Side-chain swaps in a nanobody against a bacterial PD(D/E)XK endonuclease domain

The surface this nanobody covered was a mostly helical patch, edged by strand and loop residues, on a bacterial PD(D/E)XK endonuclease domain-containing protein. All structures and binding effects here were computed, and only experiments could confirm them.

Target sequence: MAITKQKGDIAEAFVMYLLKTQGFNVLIPWGEDTRYDIVSEKNGIFKRIQVKYVSSNNGVLDVAIRSSNNYNVKPYTSSEIDIIAAFCPLLNKVYFLPLNIIKNRRSLKLRLQQSRNQQKKNVVMAVQYESRFDLLER

Starting nanobody: QVQLVESGGGMVQPGGSLRLSCAASGFSISDHFLSWVRRAPGKGPEWVSTIFWDGGLINYADSVKGRFTISRDNAKNTLYLQMNSLKPEDTALYYCAAFNTRTLDLHWGQGTQVTVSS

Co-folded model of the target and the binder:
């Protein structure tokens, strides 16, 4: 079993579990040709969620947002998803990243702690998006 | 029929230890996402720990990390929680949960009471 496939399955399982504990219905797309992995539903509000497994590297979570093709990687975001759920298993934390911060990006770095040298380009503080299940309810 | 039955709760002094068990019947735990959740008096549910179906990934809430150990015994179809260095704030009703990623069903046990007091 490929480690990348196993990590994706782990992240999806955990995000689905968390959604269920928060009272959401969870729907799985039929087939494999959508850019989102799951759909959440609560009180008639549906959100297309792309799930990402992320690991901490030097206090930063690097979330890939782009789509790729054989020779060129290009950003591919808003037309096919509503929100990214980035799950870090080692921290047991989920980060909900809405379209307004992921559009026109190829990746997003979430910093877990404030840097001494204040490196801020394309970096936001992870705590702003931690456990933001409220973003799925409106 | 799926059933989860917790046991091993009781009264213990601060600093003591307890081992909780969660016996599953009607399904095999080997392919399930399993967790412990607790509810203290007057409070909502608090996640405690999770163990994945392959046993490779184990997570703990910060409040219990280093004191509690989750484990599973697939041959006995049982989930465990070893609780050491217990504190009064660990007083709660402890539930196990099983999540089936194929059916998306989340099942709960009835809970076992843990009381930590002098």
């Amino acid at each position: 079993m490929a480690i990348t496939k196993q990590k994706g399955d782990i992240a999806e399982a955990f995000v689905m579990y968390l959604l269920k504990t928060q009272g959401f219905n969870v729907l799985i797309p039929w087939g494999e040709d959508t850019r989102y992995d799951i759909v959440s539903e609560k009180n008639g509000i549906f959100k297309r969620i792309q799930v990402k497994y992320v690991s901490s590297n030097n206090g930063v979570l690097d979330v890939a947002i782009r789509s790729s093709n054989n020779y060129n990687v290009k950003p591919y975001t808003s037309s096919e998803i509503d929100i990214i759920a980035a799950f870090c298993p080692l921290l047991n934390k989920v980060y909900f990243l809405p379209l307004n911060i992921i559009k026109n990006r190829r990746s997003l770095k979430l910093r877990l702690q404030q840097s001494r040298n204040q490196q801020k380009k394309n970096v936001v503080m992870a705590v702003q998006y931690e456990s933001r299940f409220d973003l799925l309810e409106r | 029929q799926v059933q989860l039955v917790e046991s091993g709760g009781g009264m213990v002094q601060p600093g003591g230890s307890l081992r909780l068990s969660c016996a599953a019947s009607g399904f095999s735990i080997s392919d399930h996402f399993l967790s412990w959740v607790r509810r203290a008096p007057g409070k909502g549910p608090e996640w405690v720990s999770t163990i994945f179906w392959d046993g490779g990934l184990i997570n703990y809430a910060d409040s219990v990390k280093g004191r509690f150990t989750i484990s599973r015994d697939n041959a006995k179809n049982t989930l465990y929680l070893q609780m050491n260095s217990l504190k009064p704030e660990d007083t709660a009703l402890y539930y196990c949960a099983a999540f089936n990623t194929r059916t998306l069903d989340l099942h709960w046990g009835q809970g076992t009471q843990v009381t930590v007091s002098s």

Numbering runs sequentially along each chain, without an antibody scheme. In the starting model, binder F33, F99 and L106 surrounded target Y17, and binder S35 hydrogen-bonded to it. CDR2 lay over target I10, A13 and F14, while CDR3 reached target M16, K20 and V26. Every swap was made in the template, meaning the best nanobody so far, and judged against it.

1. S35K weakened predicted binding severely. The small CDR1 serine had hydrogen-bonded to target Y17, whereas the lysine variant could not be placed reliably on the target. A long, charged side chain probably had no room beside that ring. The swap was dropped.

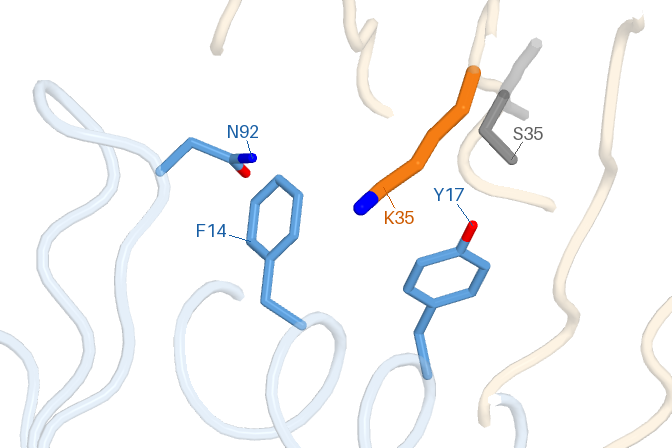
S35K near target F14, Y17 and N92, with the old side chain gray, the new one orange and target residues blue. In every panel, a dashed line is a polar contact in that particular model; only those that persist from model to model count as bonds in the text.

2. With T101F, predicted binding diminished, and the template kept threonine. This CDR3 residue had rested against target A13, and no dependable complex emerged with phenylalanine. An alanine lets its neighbors come close to the helix backbone, so a large ring may have crowded the site.

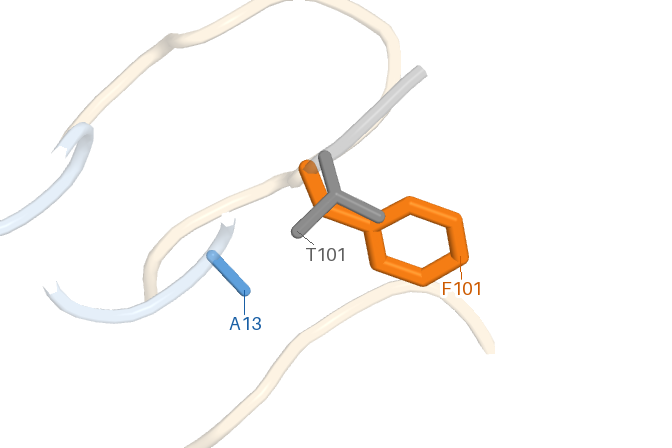
T101F beside target A13.

3. When F52L and W53G were introduced together, modelled binding declined. In CDR2, F52 had covered target I10 and F14, and W53 had touched target A13. The variant's placement was uncertain. Losing two aromatic rings plausibly left too little nonpolar surface against the helix, though the effects could not be separated. Neither swap was kept.

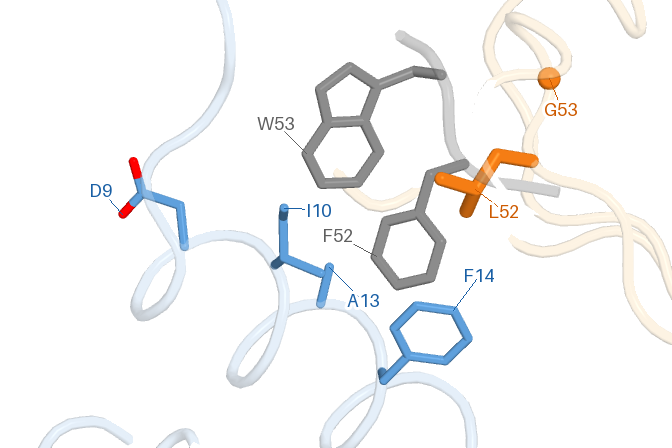
F52L and W53G with target D9, I10, A13 and F14.

4. W53N was predicted to weaken binding and was discarded. Here the tryptophan over target A13 was replaced on its own, and again no clear binding arrangement emerged. A small polar amide was presumably a poor substitute for the broad indole ring.

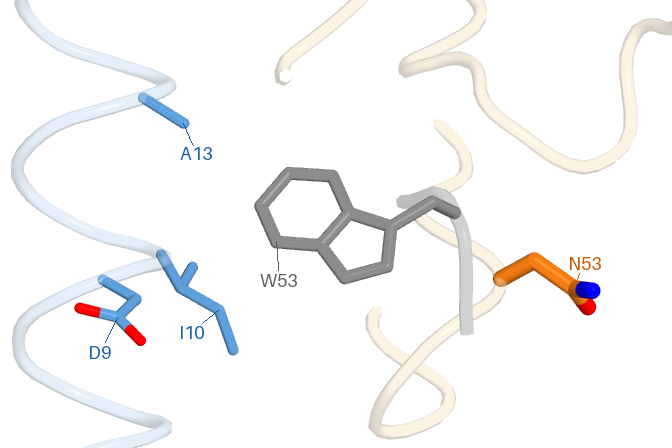
W53N with target D9, I10 and A13.

5. The D54N and F99Y variant was one to drop, with far worse predicted binding. D54 in CDR2 had made no consistent target contact, while F99 in CDR3 had nestled among target M16, Y17 and K20. The added hydroxyl may have been hard to bury there, but the lost charge could also have mattered. There was no trustworthy model of the variant to consult.

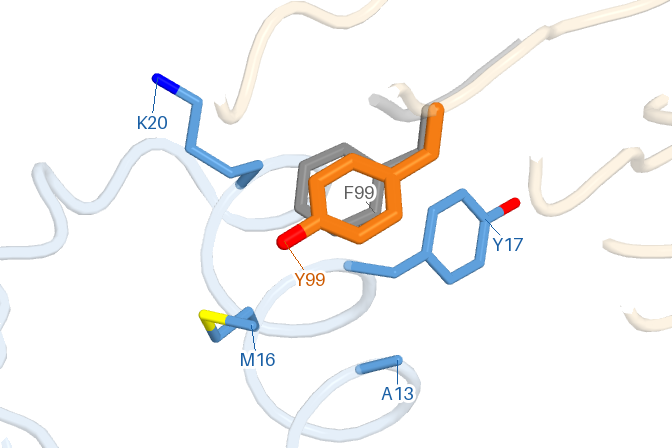
F99Y, laid onto the earlier design's pose, with target A13, M16, Y17 and K20.

6. S35A left predicted binding about unchanged. Alanine gave up the hydrogen bond to target Y17 but sat against that residue instead. Taken with the lysine result, this suggested that small size mattered more here than the hydroxyl. The template retained serine.

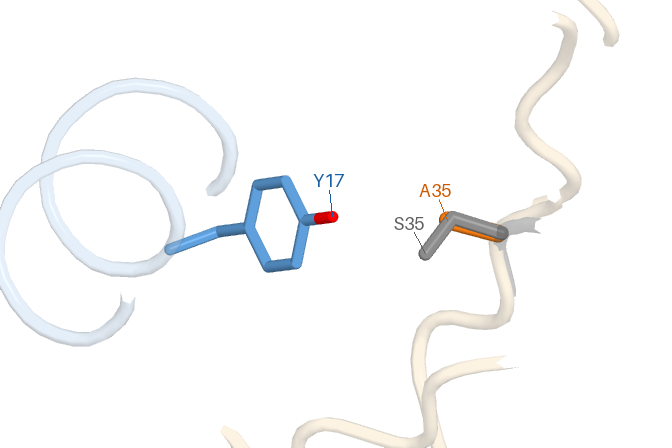
S35A beside target Y17.

7. With T50Y, predicted binding was enhanced. The CDR2 threonine had touched target F14, and tyrosine preserved that contact while adding a hydrogen bond to target N92. Its advantage was probably reach, since one side chain could now serve both a nonpolar ring and a polar amide. This variant became the template.

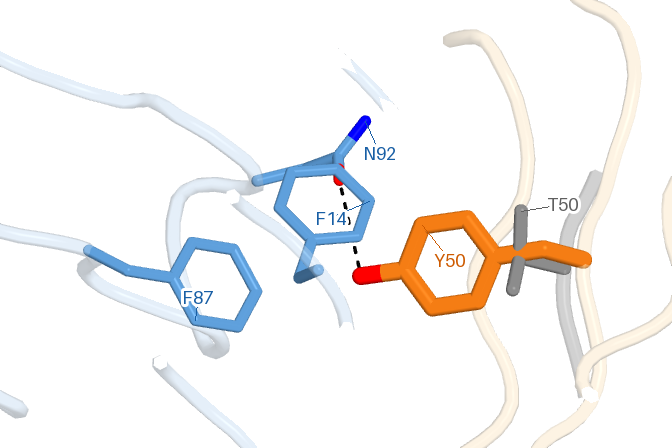
T50Y with target F14, F87 and N92.

8. When Y50S went into that template, modelled binding declined. Serine only grazed target F14 and lost the hydrogen bond to target N92, consistent with its being too short. Binder N59 also lost its bond to the backbone of target P89. Binder F52 picked up contact with target F14, apparently without compensating, and tyrosine stayed.

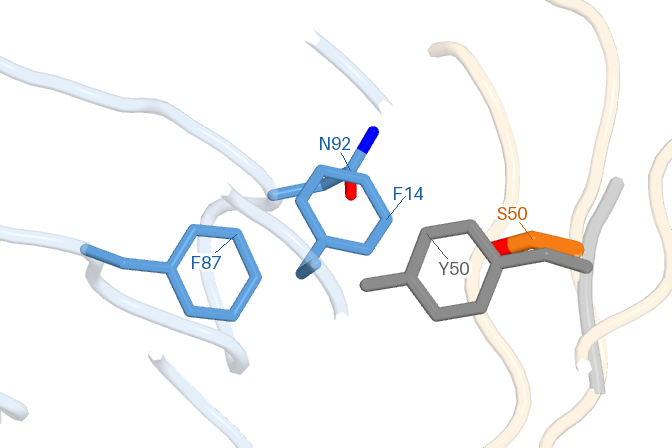
Y50S with target F14, F87 and N92.

9. Y50E and N59I together were predicted to strengthen binding, and both were carried forward. Glutamate maintained the contact with target F14 and the hydrogen bond to target N92, so neither required an aromatic ring. Also in CDR2, isoleucine gave up asparagine's bond to the target P89 backbone, but lay against target F14, F87 and P89 while still touching N92. That largely nonpolar patch plausibly suited a branched hydrocarbon.

The surroundings shifted too. Binder framework residue W47 traded its packing against target N92 for contact with target Y17 and L18, including a hydrogen bond to Y17. Binder L57 lost target P89, and binder L104 lost target M16. The gain could not be assigned to either swap alone.

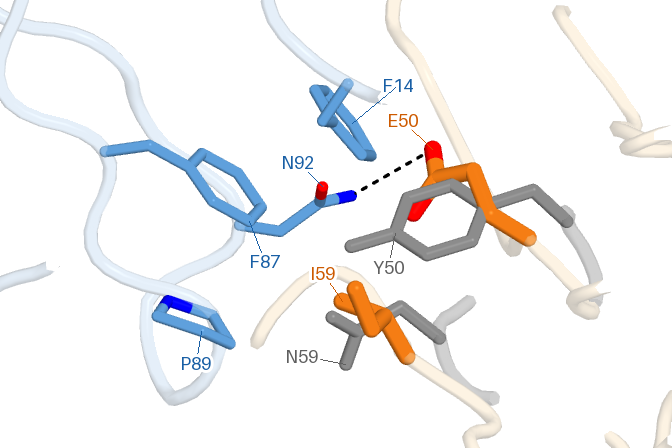
N59I and Y50E with target F14, F87, P89 and N92.

10. The F52V and L104D variant was rejected, as its computed binding was far worse. Binder F52 had been touching target I10, and L104 in CDR3 had been touching target V26. The variant found no convincing position on the target. Shrinking the first residue could have cost packing, and the second swap likely put a charge against nonpolar surface, so either or both may have hurt.

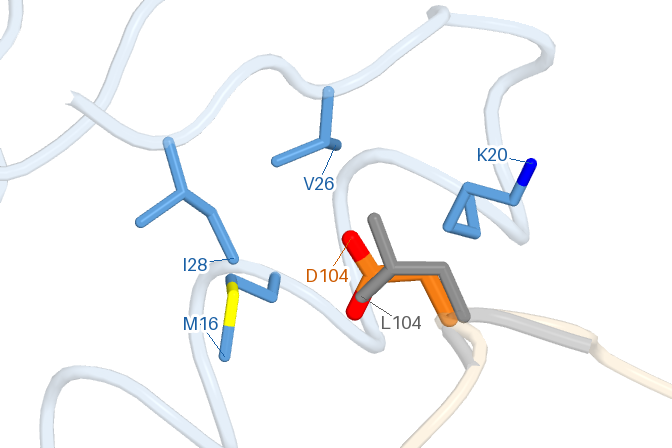
L104D, laid onto the earlier design's pose, with target M16, K20, V26 and I28.

11. L104Y weakened predicted binding sharply, so leucine stayed. Tyrosine left target V26 for target M16 and I28, and binder T101 lost its contact with target A13. The bulkier ring may have displaced CDR3, costing more than its new contacts were worth.

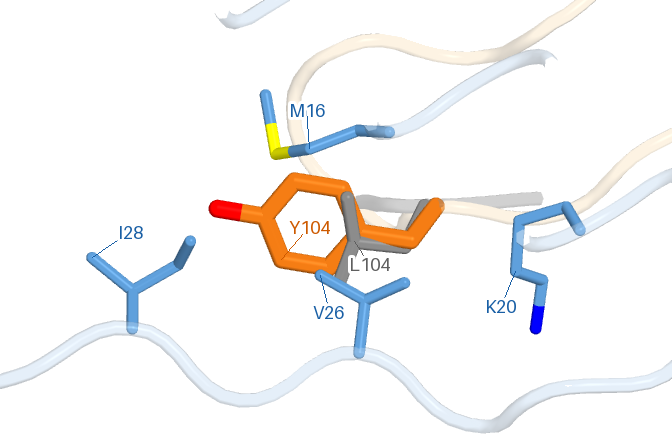
L104Y with target M16, K20, V26 and I28.

12. With L57V and L106Y, predicted binding was greatly diminished, and neither was kept. L57 in CDR2 had leaned on target I10, while L106 in CDR3 had fitted among target Y17, K20 and T21. No reliable complex was obtained. Valine may have fallen short or tyrosine may have overfilled its site, but the pair left that unresolved.

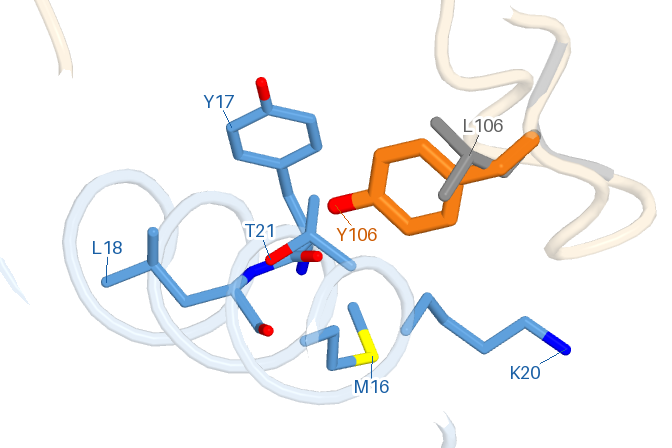
L106Y, laid onto the earlier design's pose, with target Y17, K20, T21 and their neighbors.

13. When F33L was introduced, modelled binding improved, and the variant became the template. This CDR1 leucine touched target F14 and Y17 just as phenylalanine had, so its own contacts did not explain the gain. Elsewhere, binder F52 regained target F14 and binder L104 regained target M16. The smaller side chain perhaps let the other loops settle closer.

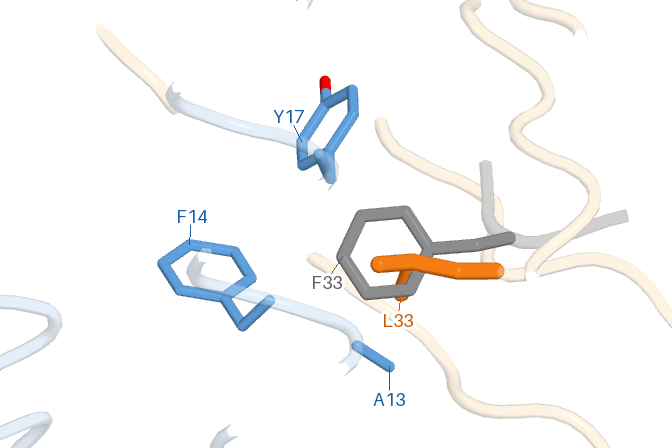
F33L with target A13, F14 and Y17.

14. S35T and L104I together were predicted to weaken binding greatly and were discarded. Binder S35 had both touched and hydrogen-bonded to target Y17, and binder L104 had spanned target M16, V26 and I28. The variant's contacts could not be established. Both swaps added a branch next to the backbone, which tight sites may tolerate poorly, but neither was tested alone.

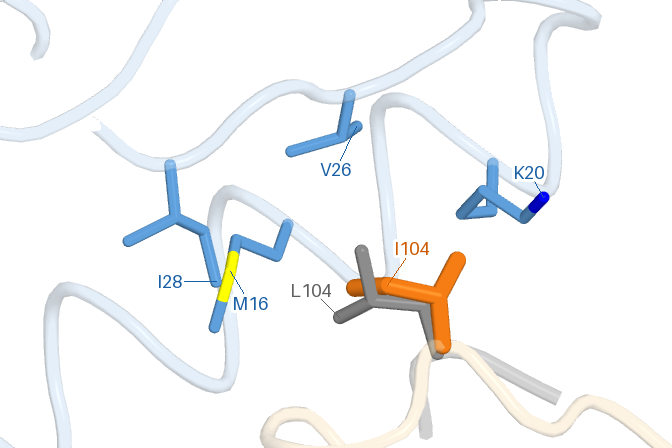
L104I, laid onto the earlier design's pose, with target M16, K20, V26 and I28.

15. The F99R variant was another to drop, with much poorer predicted binding and no well-defined complex. It replaced the ring lying against target M16, Y17 and K20 with a flexible, positively charged side chain. Lost nonpolar packing and repulsion from target K20 were both plausible causes.

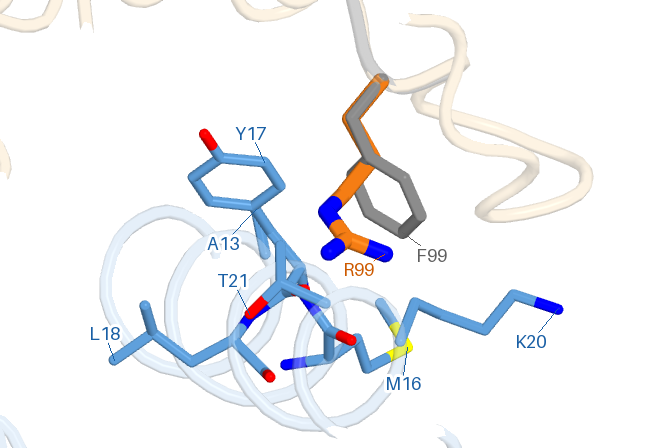
F99R, laid onto the earlier design's pose, with target M16, Y17, K20 and their neighbors.

The best design was the template from trial 13, carrying F33L, T50E and N59I relative to the start. Its predicted binding was far better than the starting nanobody's, although confidence in the modelled interface was only moderate.

Final nanobody: QVQLVESGGGMVQPGGSLRLSCAASGFSISDHLLSWVRRAPGKGPEWVSEIFWDGGLIIYADSVKGRFTISRDNAKNTLYLQMNSLKPEDTALYYCAAFNTRTLDLHWGQGTQVTVSS

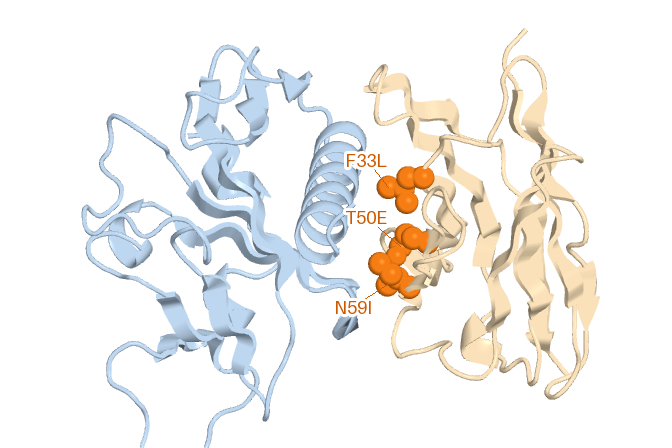
The final complex, with the target pale blue, the binder pale orange and the side chains changed by F33L, T50E and N59I as orange spheres.

Overall, the predictions favored a close, mostly nonpolar fit around target F14 and Y17. On the binder, that meant leucine over phenylalanine at 33 and a small residue, serine or alanine, at 35. Position 50 did best with a side chain long enough to touch target F14 and hydrogen-bond to target N92, and glutamate there paired with isoleucine at 59 was the best combination tried. Binder framework residue W47 added further cover over target Y17 and L18.

The predictions also favored keeping binder W53 and the compact T101 over target A13, phenylalanine at 99 against target M16, Y17 and K20, and leucine at 104 against target V26. Binder F52, L57 and L106 looked worth retaining too, though they were changed only in pairs. The swaps to avoid were long positive side chains at 35 or 99, bulky rings at 101 or 104, and small polar replacements such as serine at 50 or asparagine at 53.